Researcher: Which surface of the target, a LexA repressor DNA-binding domain-containing protein from Chitinophagaceae, does this antibody Fv cover?

Target: MLGQEWLARFYETIAEDPRISVTHISVYLAIVYEVSRTGHDGAVDVDRQNIMRLAKVNSPTTYNRSLHALRVFGYIEYVPSPGRGKSIVRLRKM

Starting design: VH: QVQLVQSGAEVRKPGASTKVSCKASGYTFTSYFMHWVRQAPGQGLEWMGIINPKYGATTYAQKLQGRVTMTRDTSTSTVYMELSSLRSEDTAVYYCARSENDPRRKKFYIDYWGQGTLVTVSS VL: QSVLTQPSSVSGTPGQRVTISCSGSSSNIEAVGANWYQQLPGTAPKLLIYGNNKRASGVPDRFSGSKSGTSASLAISGLQSEDEADYYCAAWDYDLDVAVFGGGTKLTVL

A model of the two together, with the target as the first chain:
């Protein structure tokens, strides 16, 4: 799923978006890693603690704010999950 | 020509809710973010939040989190802002305002404002 | 307290040049840039300057903007009585994930 072409498009996009900081990139790339590991259709069941650990984000407040900003700016979407307390996050095409 | 037309002035009691509408015309509704910004009498501008009308995704100013809800109806090109548990300090003129959401156009600013809606909270 | 800091008021006489400062940070003005809004009494704000130094359509060239590091400045040359208004600087802040406004500057034309 993830190749050199995807990586190039990602960095071309965020390089032109000054609203995206290192924290947003770290959270996004942690999600990308989990998507690549599971092999699904660009969706991952989000374990908040695991994504925070991968992203090196220690604050739940910072994590939630970054996630919501990524959603508003169109980098990810929330997909309702059948499990209570979980959400499926999908990467949006760039 | 771009227009943002807001609903009329409201008077509410403390503890009630208010819902202000903003109807957009003259542009592709889902291609622009919509912000809400309020201004208490004699005070400056206070950002309340932003909605991406394409996806309905929102983020809100932290001090308003839990009291504000922004929604949209793409079929009518209308954005709504609902503020609950009103207090007297919520008396303000409420503005909708748009900004472009395409990073490649490098236009990360509010370019058009609605006319404003006065919401008065009094006993 | 506003995230962006502006003087509360400035004044000038017709024909003078006045400047309005706006102090921000690396996560807002420096990274994203500054915009300026004019608010005439009883009206909605209106875009004046975007991208630090670009004038919105219909804005006279006597209005100019600049940025240096974390600070922005609005200059008004050839001051006219109709310039009497409130002026706000604004930017997006990537650490707070919000739009931020200065506290506003009331310009009085004497």
């Amino acid at each position: 799923m993830l190749g050199q072409e995807w990586l190039a498009r990602f960095y071309e996009t965020i390089a032109e978006d000054p609203r995206i900081s290192v924290t947003h990139i770290s959270v996004y790339l942690a999600i990308v890693y989990e998507v690549s590991r599971t092999g699904h259709d660009g969706a991952v069941d989000v374990d908040r603690q695991n994504i925070m650990r991968l992203a090196k984000v220690n604050s739940p407040t910072t994590y939630n704010r970054s996630l919501h900003a990524l959603r508003v700016f169109g980098y990810i979407e929330y997909v309702p999950s059948p499990g209570r307390g979980k959400s499926i996050v999908r990467l949006r095409k760039m | 020509q771009v227009q943002l037309v807001q609903s009329g002035a409201e008077v509410r009691k403390p503890g009630a809710s208010t819902k202000v509408s903003c109807k957009a015309s003259g542009y592709t509704f889902t291609s622009y973010f919509m912000h809400w910004v309020r201004q208490a009498p004699g005070q400056g501008l206070e950002w309340m939040g932003i909605i991406n009308p394409k996806y309905g995704a929102t983020t809100y100013a932290q001090k308003l989190q839990g009291r504000v809800t922004m929604t949209r109806d793409t079929s009518t090109s209308t954005v709504y802002m609902e503020l609950s548990s009103l207090r007297s300090e919520d008396t303000a003129v409420y503005y909708c305002a748009r900004s472009e959401n395409d990073p490649r156009r490098k236009k990360f600013y509010i370019d058009y404002w609605g006319q404003g809606t006065l919401v008065t909270v009094s006993s | 307290q506003s995230v962006l800091t502006q003087p509360s008021s400035v004044s000038g006489t017709p024909g003078q040049r006045v400047t309005i400062s706006c102090s921000g940070s690396s996560s807002n003005i420096e990274a994203v840039g500054a915009n300026w809004y004019q608010q005439l009494p009883g009206t909605a704000p209106k875009l004046l300057i975007y991208g630090n130094n670009k004038r919105a359509s219909g804005v006279p060239d006597r209005f100019s903007g600049s940025k240096s590091g974390t600070s922005a400045s609005l200059a008004i040359s050839g001051l006219q009585s109709e310039d009497e208004a409130d002026y706000y600087c604004a930017a997006w802040d990537y650490d707070l994930d919000v739009a931020v406004f200065g506290g506003g500057t009331k310009l009085t034309v004497l």

Modeller: It covers two neighbouring target patches: E16 to H24, largely loop, and the helix from R65 to F73, with R92 nearby. Numbering is sequential along each chain, not by an antibody scheme. All structures and binding changes here are computed, not observed.

Researcher: The first candidate is light-chain A31G. Gain, loss or no change?

Modeller: No real change is predicted. Both alanine and glycine only graze target P18, so the methyl group probably contributes little. The baseline, our best design so far, stays.

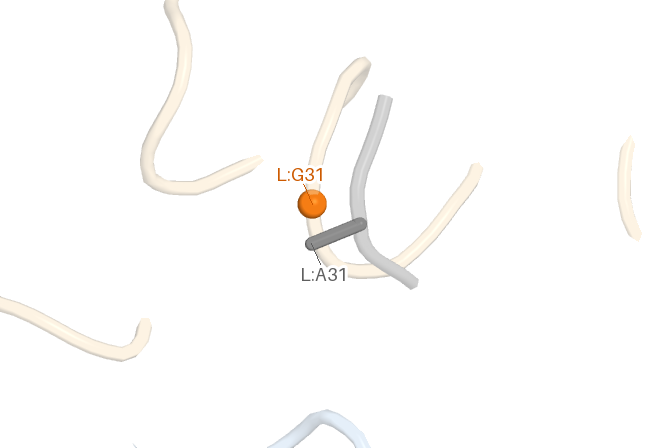
Light-chain A31G, with no target residue near enough to draw; close-ups show old side chains gray, new ones orange and target residues blue. Dashes in these pictures mark polar contacts in a single prediction; only those that persist from model to model count as bonds in the text.

Researcher: How does light-chain Y94R affect binding strength?

Modeller: Predicted strength increases. Tyrosine in CDR-L3 rests against target R19 and S21. Arginine keeps both contacts and adds a hydrogen bond to the target's P18 backbone, plausibly because its long side chain carries donors within reach. This becomes the baseline.

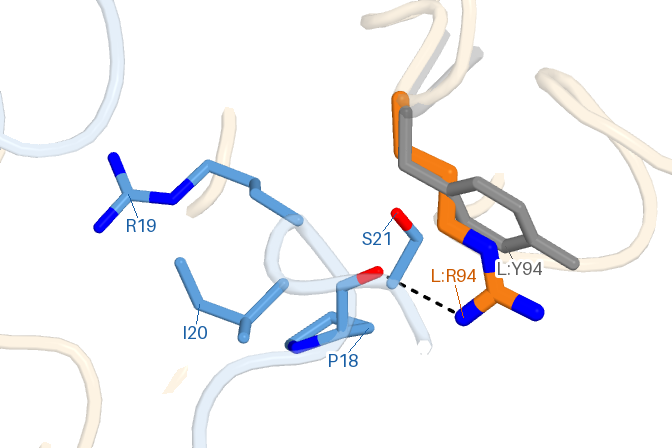
Light-chain Y94R beside target P18, R19, I20 and S21.

Researcher: Claim: heavy-chain F108Y binds better than the baseline. Agree?

Modeller: Disagree; it is predicted to bind worse. Either ring in CDR-H3 lies against target P18 and R19, and tyrosine adds a hydrogen bond to the target's E16 backbone. The contacts don't explain the loss, but an extra hydrogen bond evidently guarantees nothing.

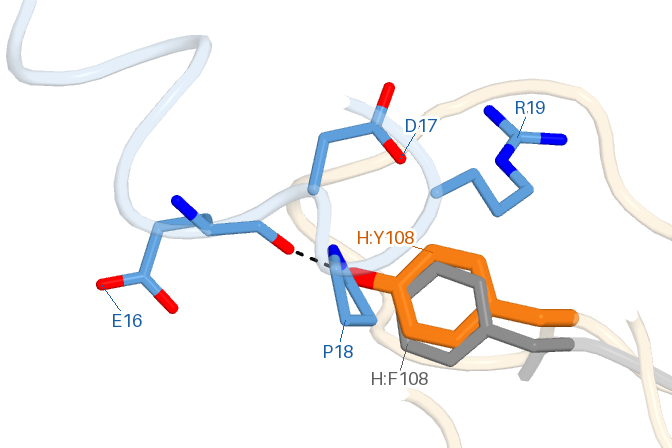
Heavy-chain F108Y beside target E16 through R19.

Researcher: Does light-chain V32Y make the association less stable?

Modeller: Yes, far less in the prediction. Valine in CDR-L1 touches target P18, a natural nonpolar pairing. The tyrosine candidate has no reliable placement, leaving the cause unclear.

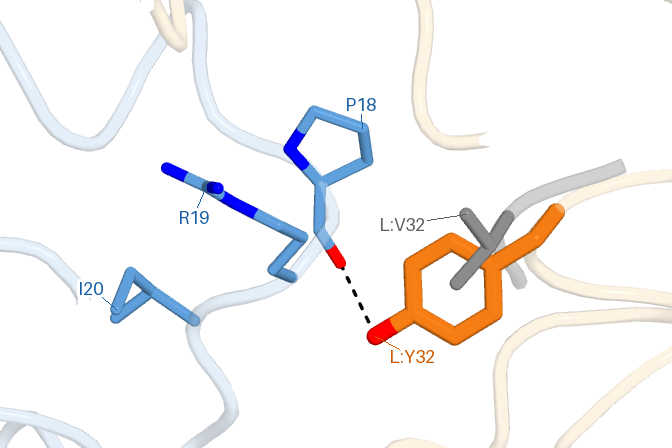
Light-chain V32Y beside target P18, R19 and I20.

Researcher: Gain, loss or no change from light-chain R94D+D97V?

Modeller: A large predicted loss, with no trustworthy pose. Aspartate cannot donate R94's hydrogen bond to the target backbone. Valine cannot replace the bond to target H24 made by D97, which also touches target R65 and A69. Either edit could be responsible.

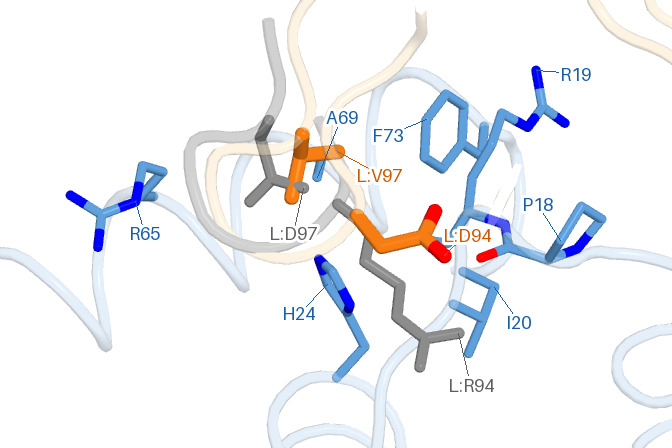
Light-chain R94D+D97V overlaid on the baseline pose, near target P18, R19, H24 and R65.

Researcher: What is the impact of heavy-chain Y55R + light-chain D95V?

Modeller: Predicted binding weakens sharply, and the pose is uncertain. In the baseline, heavy-chain Y55 meets target G74 and R92, while light-chain D95 makes a backbone hydrogen bond to target R65. Adding positive charge near one arginine and removing negative charge near another could both hurt.

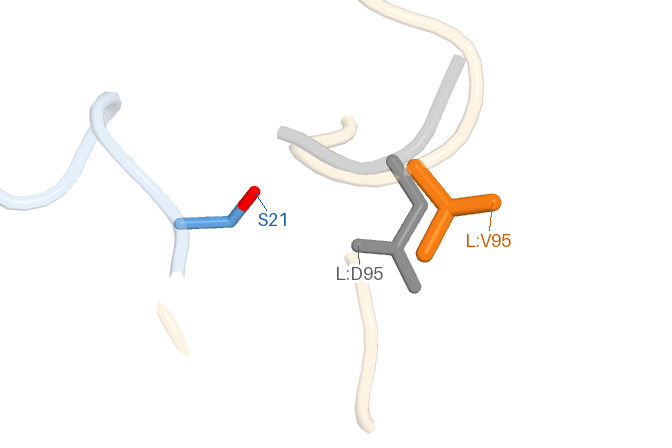
Light-chain D95V overlaid on the baseline pose, near target S21.

Researcher: Suppose I say heavy-chain F33Y+N52G is a better binder?

Modeller: I disagree; it is predicted to be far worse, with no dependable arrangement. F33 covers target V72 and F73, and N52 hydrogen-bonds to the target's V72 backbone. Glycine removes that bonding side chain and tyrosine brings a hydroxyl to a nonpolar patch, but their effects can't be separated.

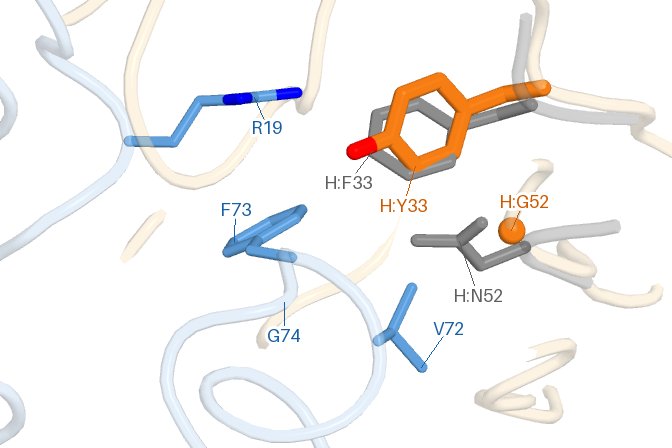
Heavy-chain F33Y+N52G overlaid on the baseline pose, near target V72, F73 and G74.

Researcher: Does light-chain R94S+D97G destabilize the complex?

Modeller: Yes, greatly, as modelled. Serine retains only target R19, losing S21 and the bond to P18. Glycine makes no lasting contact, giving up target H24, R65 and A69. Light-chain D95 also loses its backbone bond to target R65. Together, these short residues seem to loosen CDR-L3's hold on both patches.

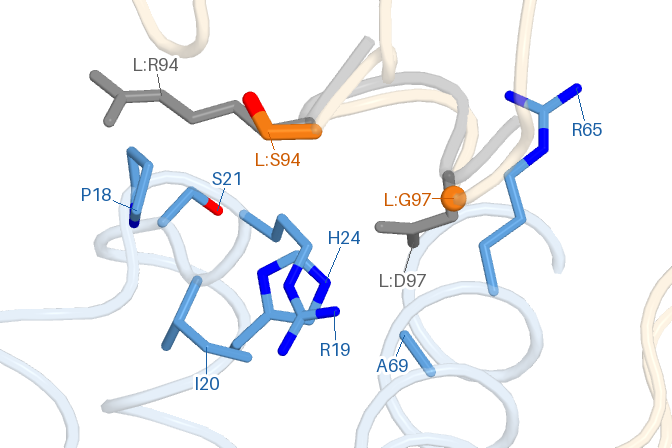
Light-chain R94S+D97G beside target P18, R19, S21, H24, R65 and A69.

Researcher: Light-chain L96P: gain, loss or neither?

Modeller: A predicted loss. Leucine only brushes target R65, whereas proline sits against it. Neighbouring light-chain D95 trades its backbone bond to that arginine for a salt bridge. Proline restricts the backbone and may reshape the loop unfavorably.

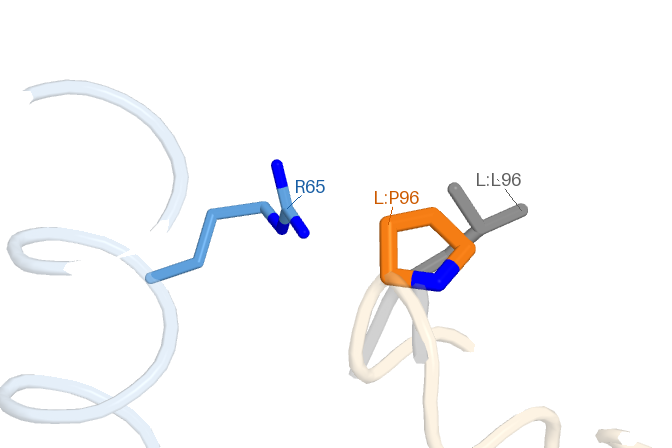
Light-chain L96P beside target R65.

Researcher: What does heavy-chain N52F+A57S do to binding strength?

Modeller: Computed strength drops steeply, and no convincing pose emerges. Phenylalanine cannot make N52's hydrogen bond to the target's V72 backbone, and serine adds polarity where A57 nestles against target R71 and V72. Both candidates replacing N52 fare badly, though each carries a second edit.

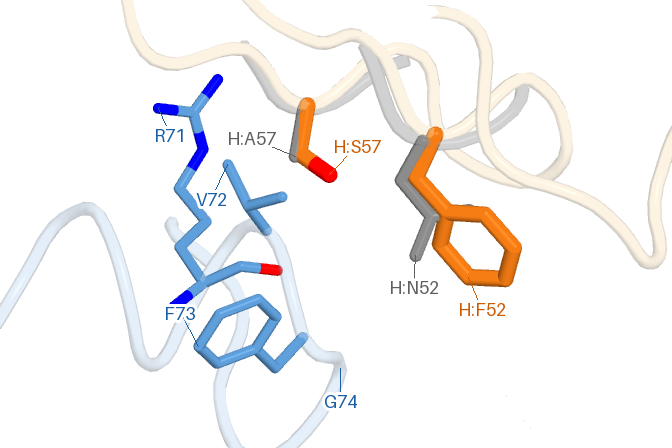
Heavy-chain N52F+A57S overlaid on the baseline pose, near target R71 through G74.

Researcher: Claim: heavy-chain F33L beats the baseline. Agree?

Modeller: Agree, it is predicted to bind better. Leucine in CDR-H1 keeps target V72 but gives up F73. Heavy-chain N101 now touches target F73 and hydrogen-bonds to its backbone and to target R19. The smaller side chain seems to make room for CDR-H3 to link the two patches. This is the new baseline.

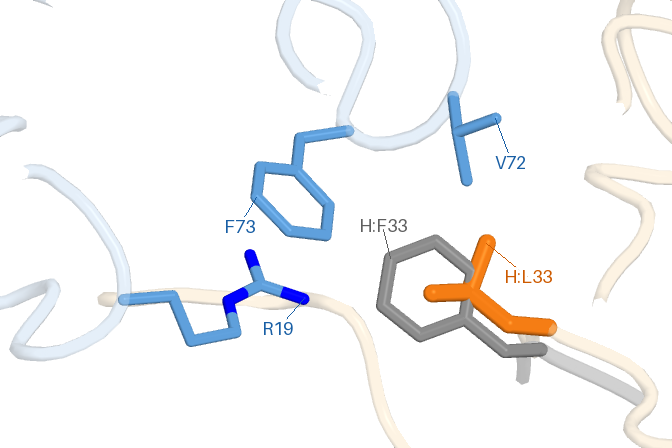
Heavy-chain F33L beside target R19, V72 and F73.

Researcher: Is the association less stable with light-chain V32W?

Modeller: No, predicted stability is about the same. Tryptophan touches target P18 as valine does, though heavy-chain P103 loses target E16 and D17, and light-chain R94 loses its bond to target P18. The larger ring may compensate, and bulk alone can't explain tyrosine's result here. The baseline keeps valine.

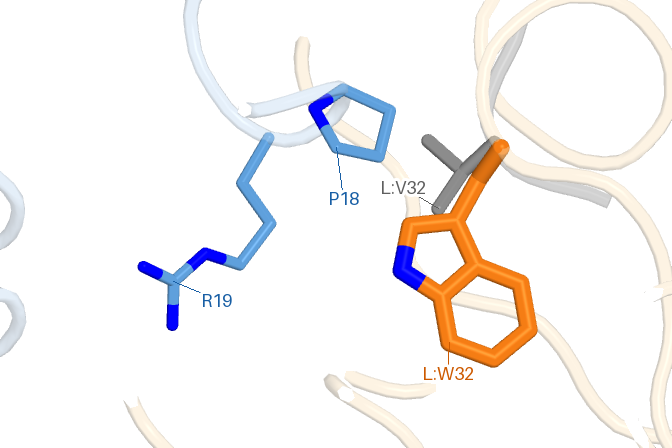
Light-chain V32W beside target P18 and R19.

Researcher: Gain, loss or no change from heavy-chain Y55L+K106R?

Modeller: A predicted gain. Leucine stays against target R92, shedding tyrosine's hydrogen bond to it and the contact with target G74. Arginine preserves lysine's contact and salt bridge with target E16. The contacts don't explain the gain, and neither edit can be credited alone. Both join the baseline.

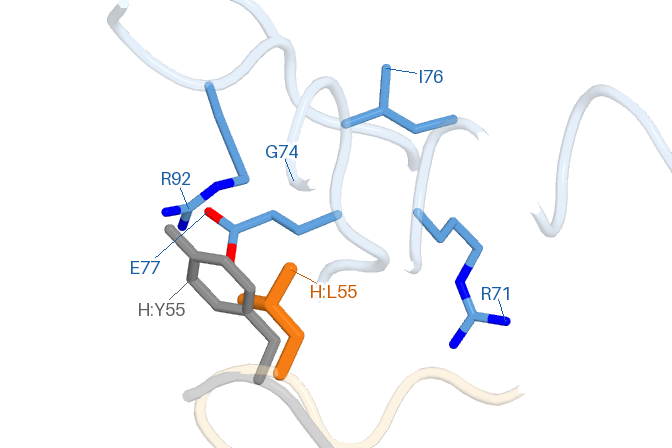
Heavy-chain Y55L beside target R71, G74 and R92.

Researcher: How does light-chain V32K+R94W affect binding?

Modeller: Predicted binding is far weaker, and the placement unreliable. Lysine puts a charge where valine meets nonpolar target P18. Tryptophan replaces the flexible arginine that reaches that proline's backbone and lies along target R19 and S21. Either could disrupt the fit.

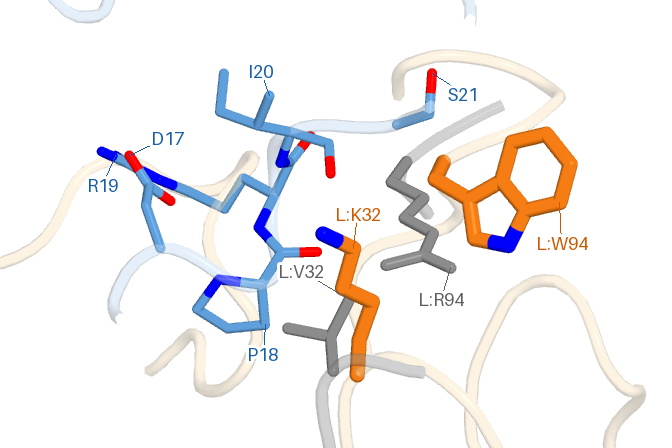
Light-chain V32K+R94W overlaid on the baseline pose, near target D17 through S21.

Researcher: Would you agree that heavy-chain L33F+I50L binds better?

Modeller: No, it is predicted to bind far worse. Phenylalanine regains target F73, while heavy-chain N101 loses its contact and backbone bond there, fitting the idea that they compete for space. Leucine at 50 only skims target V72, which isoleucine meets fully, so branching may matter too. Heavy-chain P103 also loses target E16.

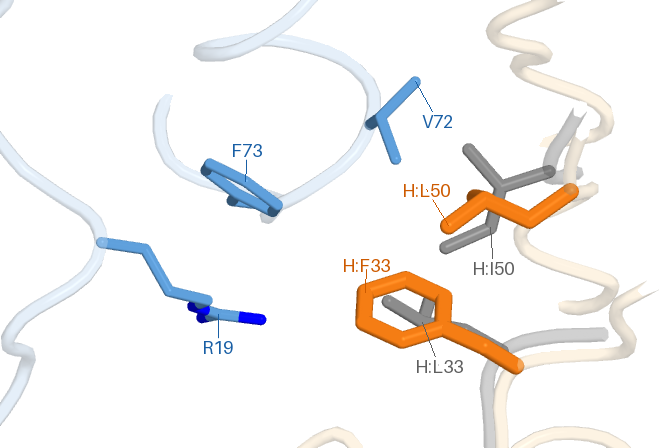
Heavy-chain L33F+I50L beside target R19, V72 and F73.

Researcher: Does heavy-chain F108M + light-chain R94V make the complex less stable?

Modeller: Yes, much less by prediction. Of the ring's target partners, D17, P18 and R19, methionine keeps only R19. Valine keeps target R19 and S21 but cannot bond to P18. Heavy-chain L33 gains target F73, but heavy-chain P103 loses target E16 and D17. The hold on this target loop apparently weakens from both sides.

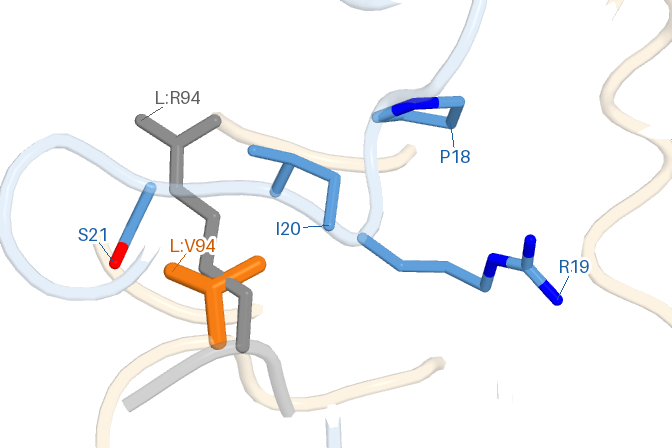
Light-chain R94V beside target P18 through S21.

Researcher: Heavy-chain F108K + light-chain L96W: gain, loss or no change?

Modeller: A predicted loss. Lysine keeps target P18 and R19 but loses D17, and its charge may repel R19. Tryptophan makes fuller contact with target R65 than leucine, yet light-chain D97 loses its salt bridge there. Heavy-chain P103 also loses target E16 and D17. The two edits' shares are unresolved.

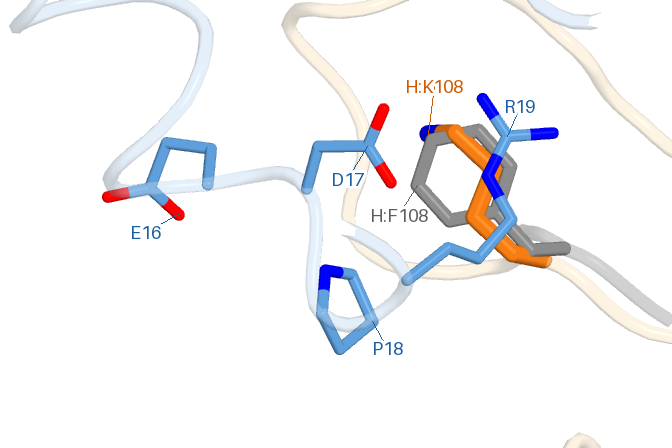
Heavy-chain F108K beside target E16 through R19.

Researcher: Which design is best overall?

Modeller: The one carrying light-chain Y94R and heavy-chain F33L+Y55L+K106R. It is predicted to bind far better than the start, with a confidently modelled interface.

Final design: VH: QVQLVQSGAEVRKPGASTKVSCKASGYTFTSYLMHWVRQAPGQGLEWMGIINPKLGATTYAQKLQGRVTMTRDTSTSTVYMELSSLRSEDTAVYYCARSENDPRRRKFYIDYWGQGTLVTVSS VL: QSVLTQPSSVSGTPGQRVTISCSGSSSNIEAVGANWYQQLPGTAPKLLIYGNNKRASGVPDRFSGSKSGTSASLAISGLQSEDEADYYCAAWDRDLDVAVFGGGTKLTVL

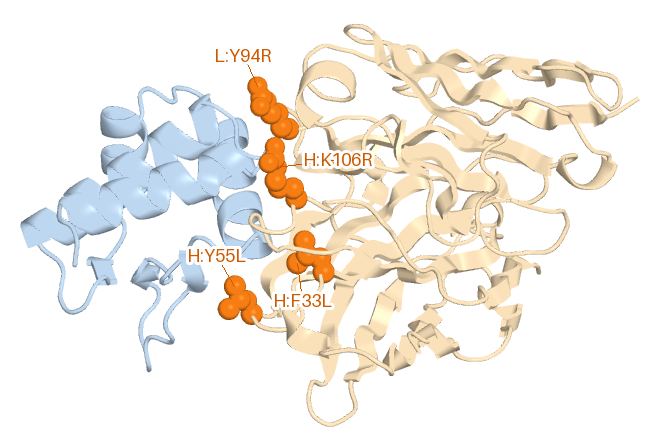
The final complex, with the target pale blue, the binder pale orange and side chains differing from the start as orange spheres.

Researcher: What does this target want from a binder?

Modeller: Around target V72 and F73, the predictions favor compact nonpolar side chains at heavy-chain L33, I50 and A57, with heavy-chain N52 and N101 bonding to the target backbone. Along target E16 to S21, they favor light-chain R94 as a long donor, nonpolar contact from light-chain V32 and W92 and heavy-chain P103 and F108, and a positive heavy-chain 106 facing target E16. They favor keeping light-chain D95 and D97 by target R65 and H24, and heavy-chain L55 against target R92.

They argue against crowding heavy-chain N101, replacing heavy-chain F108, or putting tyrosine at light-chain 32 or proline at light-chain 96. Removing the polar anchors at heavy-chain 52 and light-chain 94 and 97 also looks costly, although that evidence comes from paired edits.